The target was a DUF2799 domain-containing protein from Vibrio, and the sequence used may represent only one domain of it.

Target sequence: MNSDWLQFGLQQGERGLLKLSVEKLATSDELYLAYSDGYEQGRAMYCQQNAYILGVIGKPYLGVCDKDNVFFQQDYISGRQSTAGRF

Starting binder, an 89-residue minibinder: SEELKKLLEEAKRLVRKAKEGEMHPEAAADNLIALLQEGAVEILPSGEAIMRFMMLLMNLIDEAENNGELSYDKLIEIAEEVIEDAMNS

Predicted structure:
Amino acid sequence: MNSDWLQFGLQQGERGLLKLSVEKLATSDELYLAYSDGYEQGRAMYCQQNAYILGVIGKPYLGVCDKDNVFFQQDYISGRQSTAGRF
Amino acid sequence: SEELKKLLEEAKRLVRKAKEGEMHPEAAADNLIALLQEGAVEILPSGEAIMRFMMLLMNLIDEAENNGELSYDKLIEIAEEVIEDAMNS
């Protein structure tokens, strides 16, 4: 099933955006499952990035990797605090 | 709407920061996407409207990042038009 919802989820996960709830999207269970499947694939890819570098650059981090890697937030904060990240 | 006006003002301030060197160029797109999604999910009337808006937005960002022919100011204008159209549908 190559639905727009699968692609939407994938794009959101790949950019580290917050996963939208079933209540917020208010769509069918089938479409939400496609969204969720895409989202989790994208999030897995996003969480392979270097959190320190994300912080240095000043990209947003919305906390989506914390459940799988308790050090991601700490590394991100360290990057935000570095003088190399001051831009 | 008042929520849309506030969202667009915040988006314009973000773009101004990037133009003035107060934000790393590589961060501007991601910060803009995160801001616009945060607002749009509260403004748009349905999940389909949210999905279509966000997919358009991410495509516009890719165009701006890869080609440089789409300015973030123009992107914000397009986002405003799309959100307004969805609110009236």

The site combined a helical surface, including the target's W5, F8, Q11, Q12 and R15, with loops carrying its L17, L20 and I57 to P60. The binder faced it mainly through helices 2 and 3. Binding was never measured, and every structure and outcome described here came from prediction. Each variant was built on and compared with the reference, the best design up to that point.

The first variant, I61->L, altered a helix 3 residue that only grazed the target's R15. Computed binding was essentially unchanged. Leucine kept the same marginal contact, and although the binder's N59 gained a hydrogen bond to the target's Q11, the substitution was not retained.

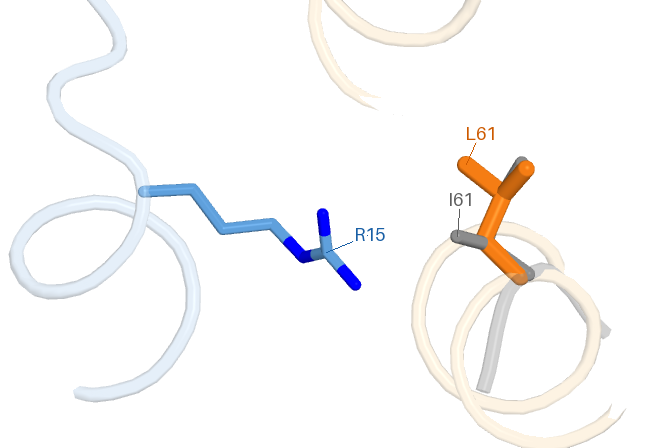
I61->L beside the target's R15, with the old side chain in gray, the new one in orange and target residues in blue. Only one of the repeated predictions is pictured each time, with dashes for its possible hydrogen bonds; the discussion ignores those that don't recur across predictions.

I50->Q replaced a helix 3 residue in light contact with the target's F8, L20, K24 and L25. The modelled interaction became much weaker. Glutamine hydrogen-bonded to the backbone of the target's K24, and the N59 bond appeared again, but a polar amide was probably ill suited to these largely hydrophobic surroundings.

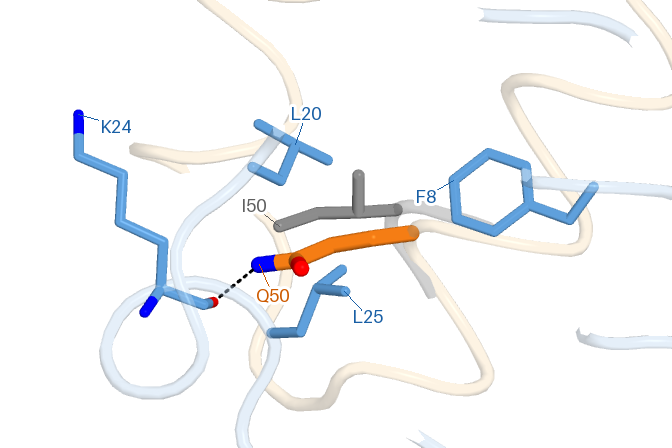
I50->Q among the target's F8, L20, K24 and L25.

In M23->G + M55->S, the loop residue M23 had no persistent target contact, whereas M55 in helix 3 lay against the target's Q7 and F8. Computed binding fell sharply. Neither new residue engaged the target, and the binder moved, leaving the target's I57 and reaching its Y61 and R80. Lost hydrophobic contact with F8 was a plausible cause, though a more flexible loop could have contributed.

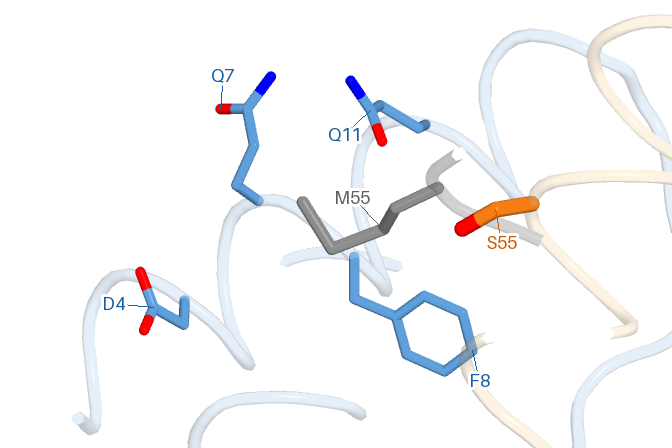
M55->S with the target's D4, Q7, F8 and Q11.

M23->I changed the same non-contacting loop residue alone. The modelled interaction held steady, and the reference stood. Isoleucine merely brushed the target's F87, suggesting that methionine was not specifically needed here.

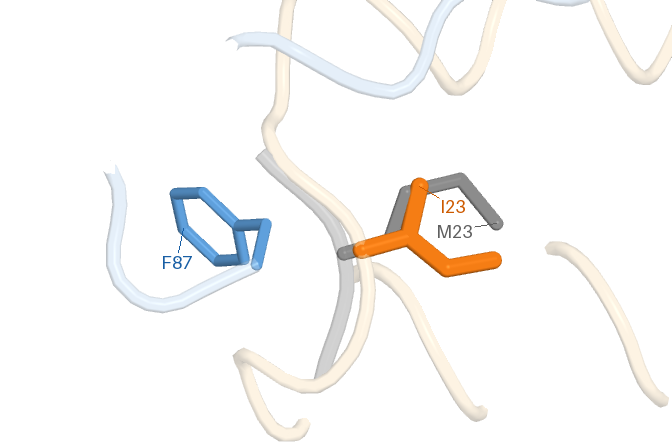
M23->I near the target's F87.

R13->K + I83->V made conservative changes in helices 1 and 4, at positions with no lasting target contact. This variant was expected to be a stronger binder, and it became the reference. Both new residues stayed clear of the target, while the binder's N59 bonded to the target's Q11 and its A27 lost contact with the target's I57 and G58. The N59 bond had appeared earlier without benefit, so the contacts did not explain the gain, and neither substitution could be credited alone.

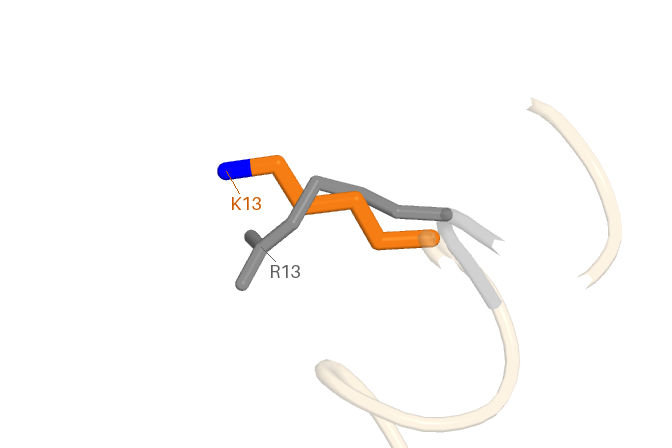
R13->K, with no target residue close enough to be drawn.

I33->A shortened a helix 2 side chain that rested on the target's R15 and L17. Computed binding went down. Alanine reached only L17, and the binder's M58 traded contact with the target's F8 for L17. Isoleucine's bulk probably helped fill the space beside the arginine's aliphatic stem.

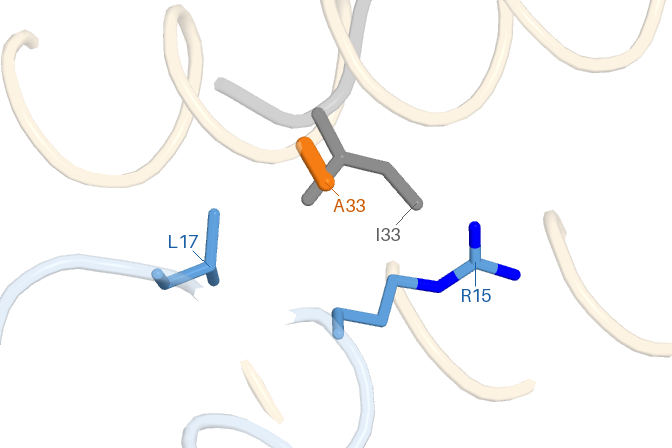
I33->A with the target's R15 and L17.

G47->N + M55->E combined substitutions in helix 3, where G47 formed a backbone-to-backbone hydrogen bond with the target's L25 and M55 met its Q7 and F8. A far weaker binder was predicted. Asparagine contacted the target's W5 and bonded to the backbone of its L25 and A26, but glutamate found no partner. The binder was displaced, and its D30 lost the salt bridge to the target's R15. Crowding at position 47 or a charge beside the aromatic ring could each have been responsible.

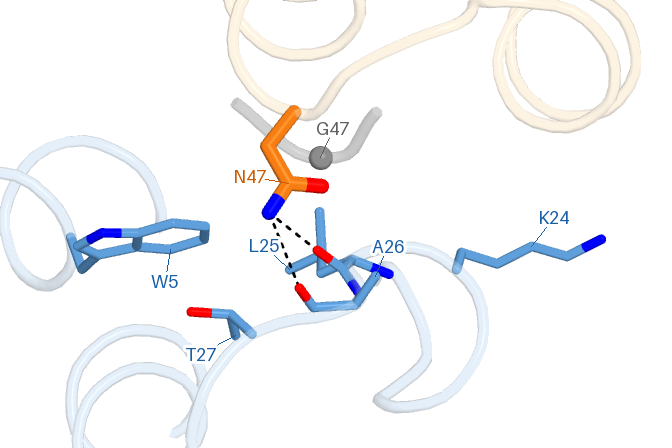
G47->N with the target's W5, K24, L25 and A26.

E38->D shortened an acidic helix 2 residue that did not engage the target. Computed binding stayed level, leaving the reference in place. Aspartate kept the charge and likewise made no regular contact.

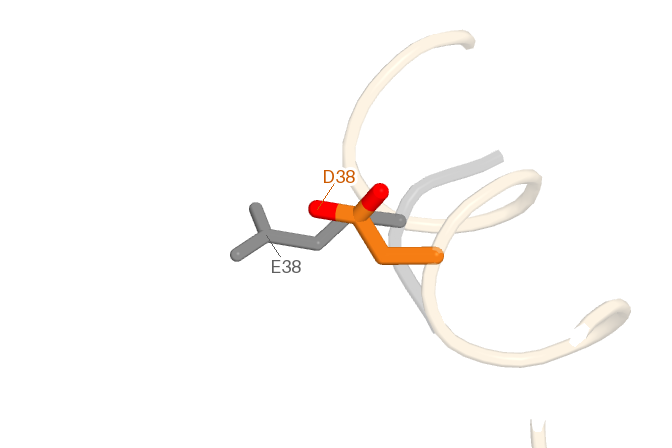
E38->D, with no target residue within drawing range.

M23->Q + G47->L paired the non-contacting loop position with the glycine bonded to the target's L25. The modelled interaction weakened greatly. Glutamine stayed off the target, while leucine met the target's W5 but lost the backbone bond. The binder again moved, breaking the salt bridge from its D30 to the target's R15. A side chain at position 47 may have obstructed close backbone approach, although glycine was never replaced alone.

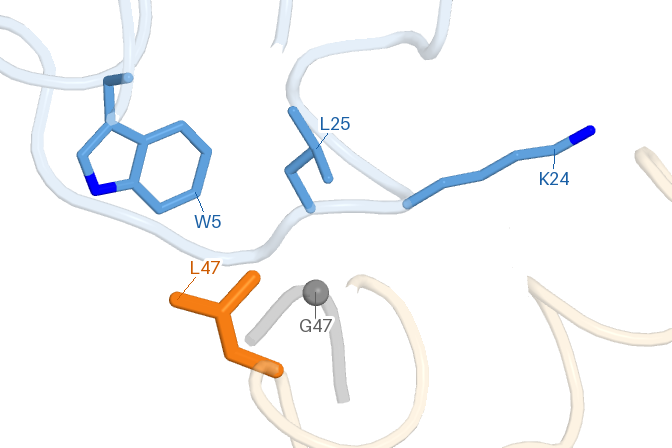
G47->L with the target's W5, K24 and L25.

In V41->Q + M58->S, V41 of helix 2 had touched the target's K24, and M58 of helix 3 had spanned its F8, Q11, Q12 and R15. The variant was expected to be a weaker binder. Glutamine contacted the target's L20 and K24, but serine only skimmed its Q11 and R15. Losing methionine's broad coverage seemed the likelier cause, though the substitutions were not separated.

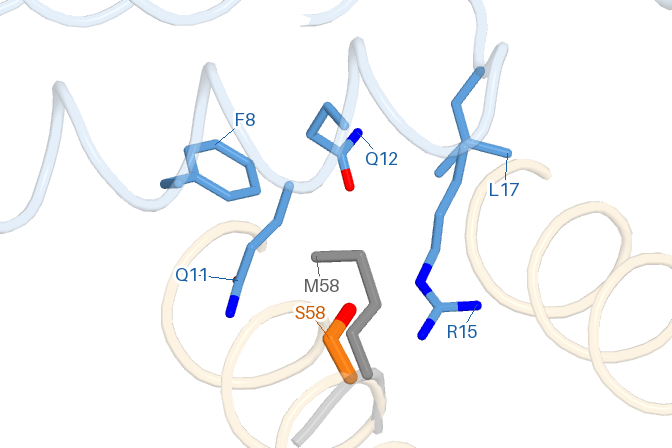
M58->S with the target's F8, Q11, Q12, R15 and L17.

A27->H enlarged a helix 2 residue lying against the target's K59. Computed binding decreased. Histidine contacted the target's G58, K59 and P60 and hydrogen-bonded to the loop's backbone, but the binder's D30 no longer lay against K59. The ring may have gained its contacts at the expense of that neighbour's fit.

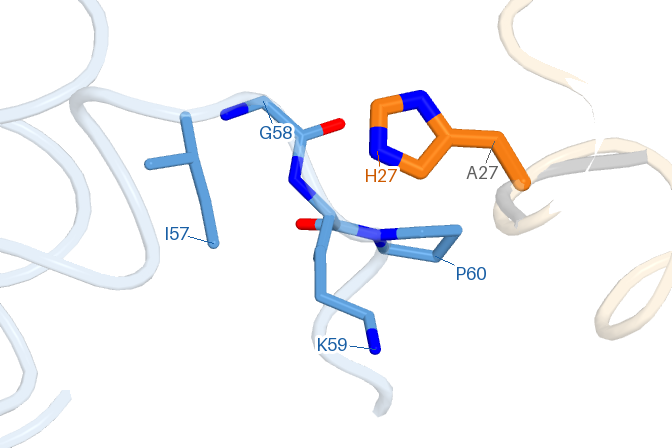
A27->H with the target's I57, G58, K59 and P60, the reference superimposed on the variant.

Q37->N removed a methylene from the helix 2 residue hydrogen-bonded to the target's Q12. The result was a large drop in computed binding. Asparagine kept that bond and also touched the target's L17, so the contacts offered no clear explanation. The shorter side chain may have imposed a less favorable geometry.

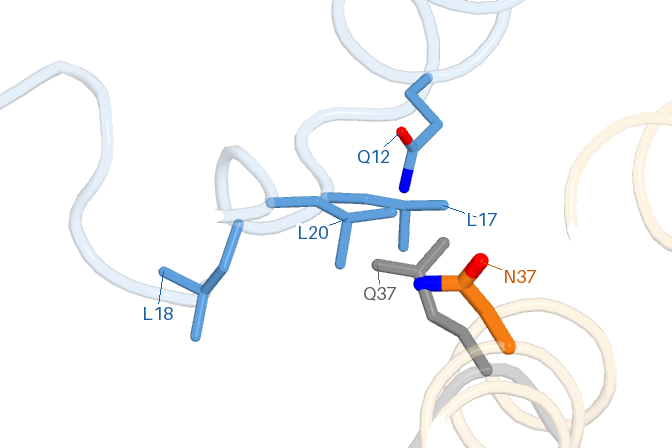
Q37->N with the target's Q12, L17, L18 and L20.

E48->K reversed the charge of a helix 3 residue at the fringe of the target's W5. The modelled interaction was far weaker. Lysine touched W5 just as lightly, and the binder's A27 regained the target's G58, neither of which accounted for the loss. Positive charge may have been unfavorable here.

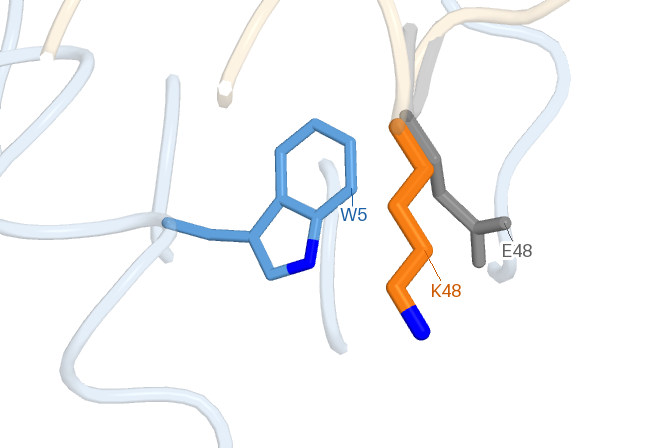
E48->K beside the target's W5.

A27->Y placed an aromatic ring where alanine had met the target's K59. This variant was predicted to bind more weakly. Tyrosine reached the target's I57 and K59, but, as with histidine, the binder's D30 lost its close fit against K59, again suggesting limited room.

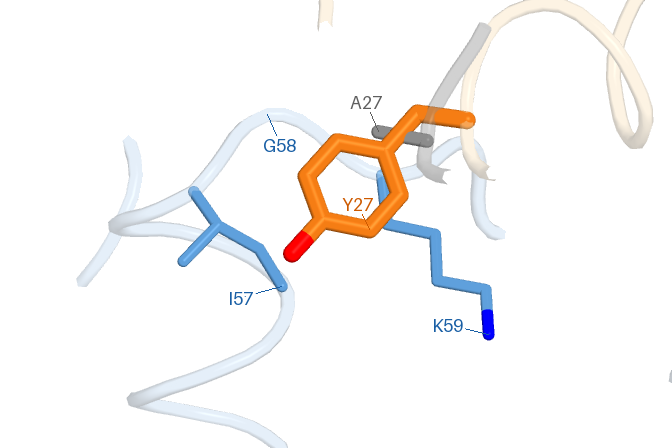
A27->Y with the target's I57, G58 and K59.

N31->Y changed a helix 2 residue adjoining the target's P60. The modelled interaction grew stronger, and the substitution was carried into a new reference. Tyrosine contacted the same proline. Aromatic rings stack well against proline, so a broader contact surface was the likely reason.

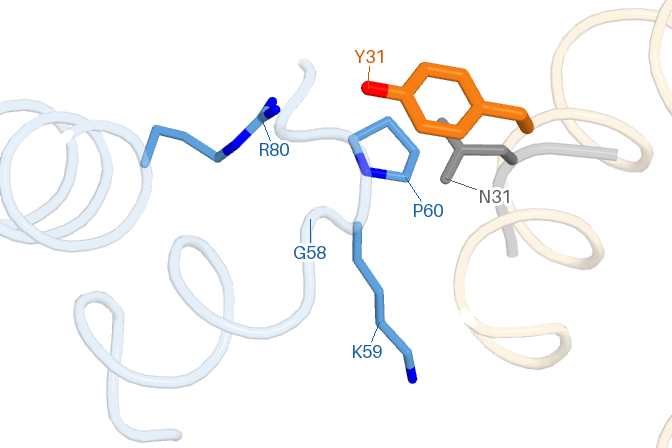
N31->Y with the target's G58, K59, P60 and R80.

E26->L + D62->L removed negative charges from helices 2 and 3. E26 had lain against the target's I57 and K59, and D62 had formed a salt bridge with its R15. Computed binding hardly moved, and the pair was not kept. The leucines made only glancing contact, with K59 and R15 respectively, while the binder's E42 gained a salt bridge to the target's K24. The binder's D30 and E65 still paired with R15, perhaps making D62 dispensable.

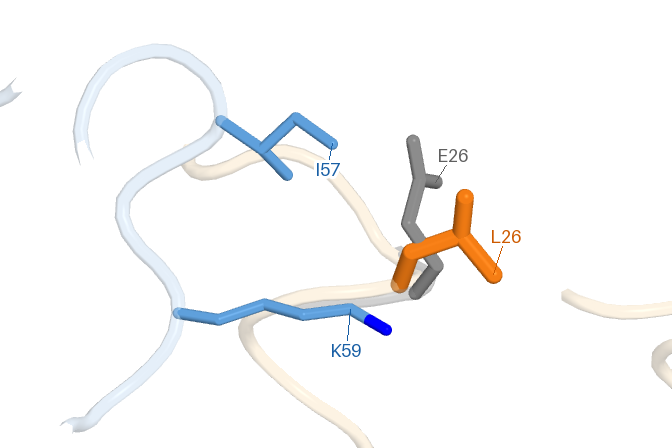
E26->L with the target's I57 and K59.

In V41->W + N59->H, valine had contacted the target's L20 and K24, and asparagine in helix 3 had hydrogen-bonded to its Q11. A weaker binder was expected. Tryptophan extended to the target's K19 and added a backbone hydrogen bond to K24, whereas histidine lost touch with the target. Either excess bulk at position 41 or the lost Q11 bond could have been the cause.

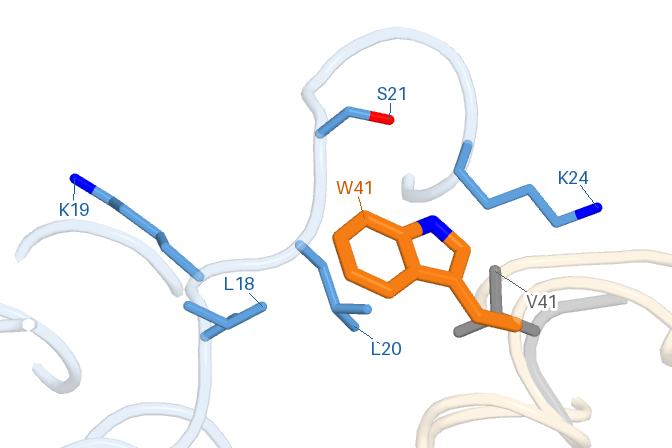
V41->W with the target's L18, K19, L20 and K24.

A27->M introduced a long, flexible side chain at the alanine facing the target's K59. Computed binding went down steeply. Methionine held no target contact, and the binder changed position, separating its H24, E26 and D30 from the target's I57, K59 and R15, respectively. Together with histidine and tyrosine, this suggested that the position needed a small residue.

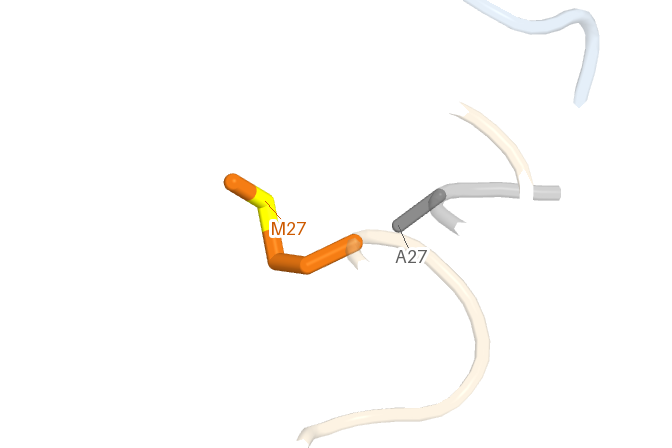
A27->M, with the reference superimposed on the variant and no target residue near enough to be drawn.

E48->V made the glutamate bordering the target's W5 small and nonpolar. The modelled interaction remained about the same, and the reference was kept. Valine also only grazed W5. Negative charge therefore seemed unnecessary, and the earlier loss probably arose from lysine's own charge or length.

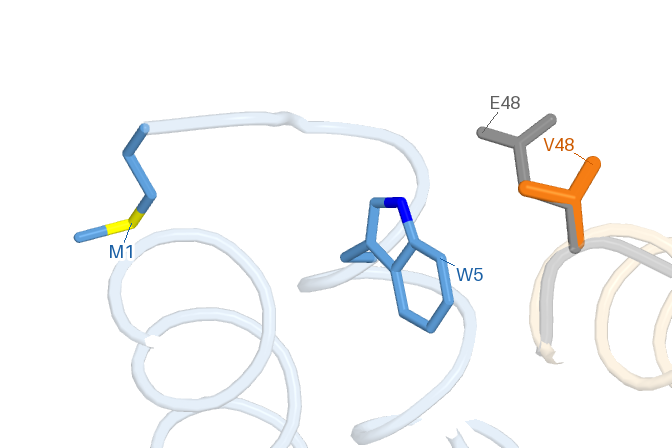
E48->V with the target's M1 and W5.

The best design overall carried R13->K + I83->V + N31->Y. Its interface was predicted with confidence, and it was expected to be a much stronger binder than the starting design.

Final sequence: SEELKKLLEEAKKLVRKAKEGEMHPEAAADYLIALLQEGAVEILPSGEAIMRFMMLLMNLIDEAENNGELSYDKLIEIAEEVVEDAMNS

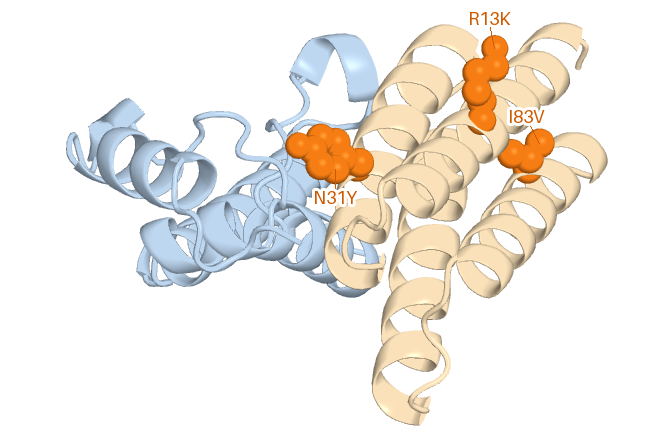
The final complex, with the target in pale blue, the binder in pale orange and side chains differing from the start as orange spheres.

Taken together, the predictions favored a hydrophobic face on binder helix 3, with I50 and methionines at 51, 54, 55 and 58 around the target's F8, and glycine at 47 against the backbone of its L25. The evidence for positions 47, 55 and 58 came only from paired substitutions, and 51 and 54 were not varied. On helix 2, the predictions favored tyrosine at 31 against the target's P60, a bulky aliphatic residue at 33 beside its R15 and L17, glutamine at 37 for its Q12, and alanine at 27 beside its K59. Acidic binder residues complemented the target's R15 and K59, and the bridge from D30 to R15 was lost in several of the variants with the steepest computed declines, whereas D62 appeared replaceable.

The changes to avoid, by these predictions, were larger side chains at binder position 27 and probably 47, shorter ones at 33 and 37, a polar residue at 50, lysine at 48, and probably small or charged replacements for the methionines covering the target's F8. Added hydrogen bonds did not raise computed binding where they appeared to come at the cost of a close fit.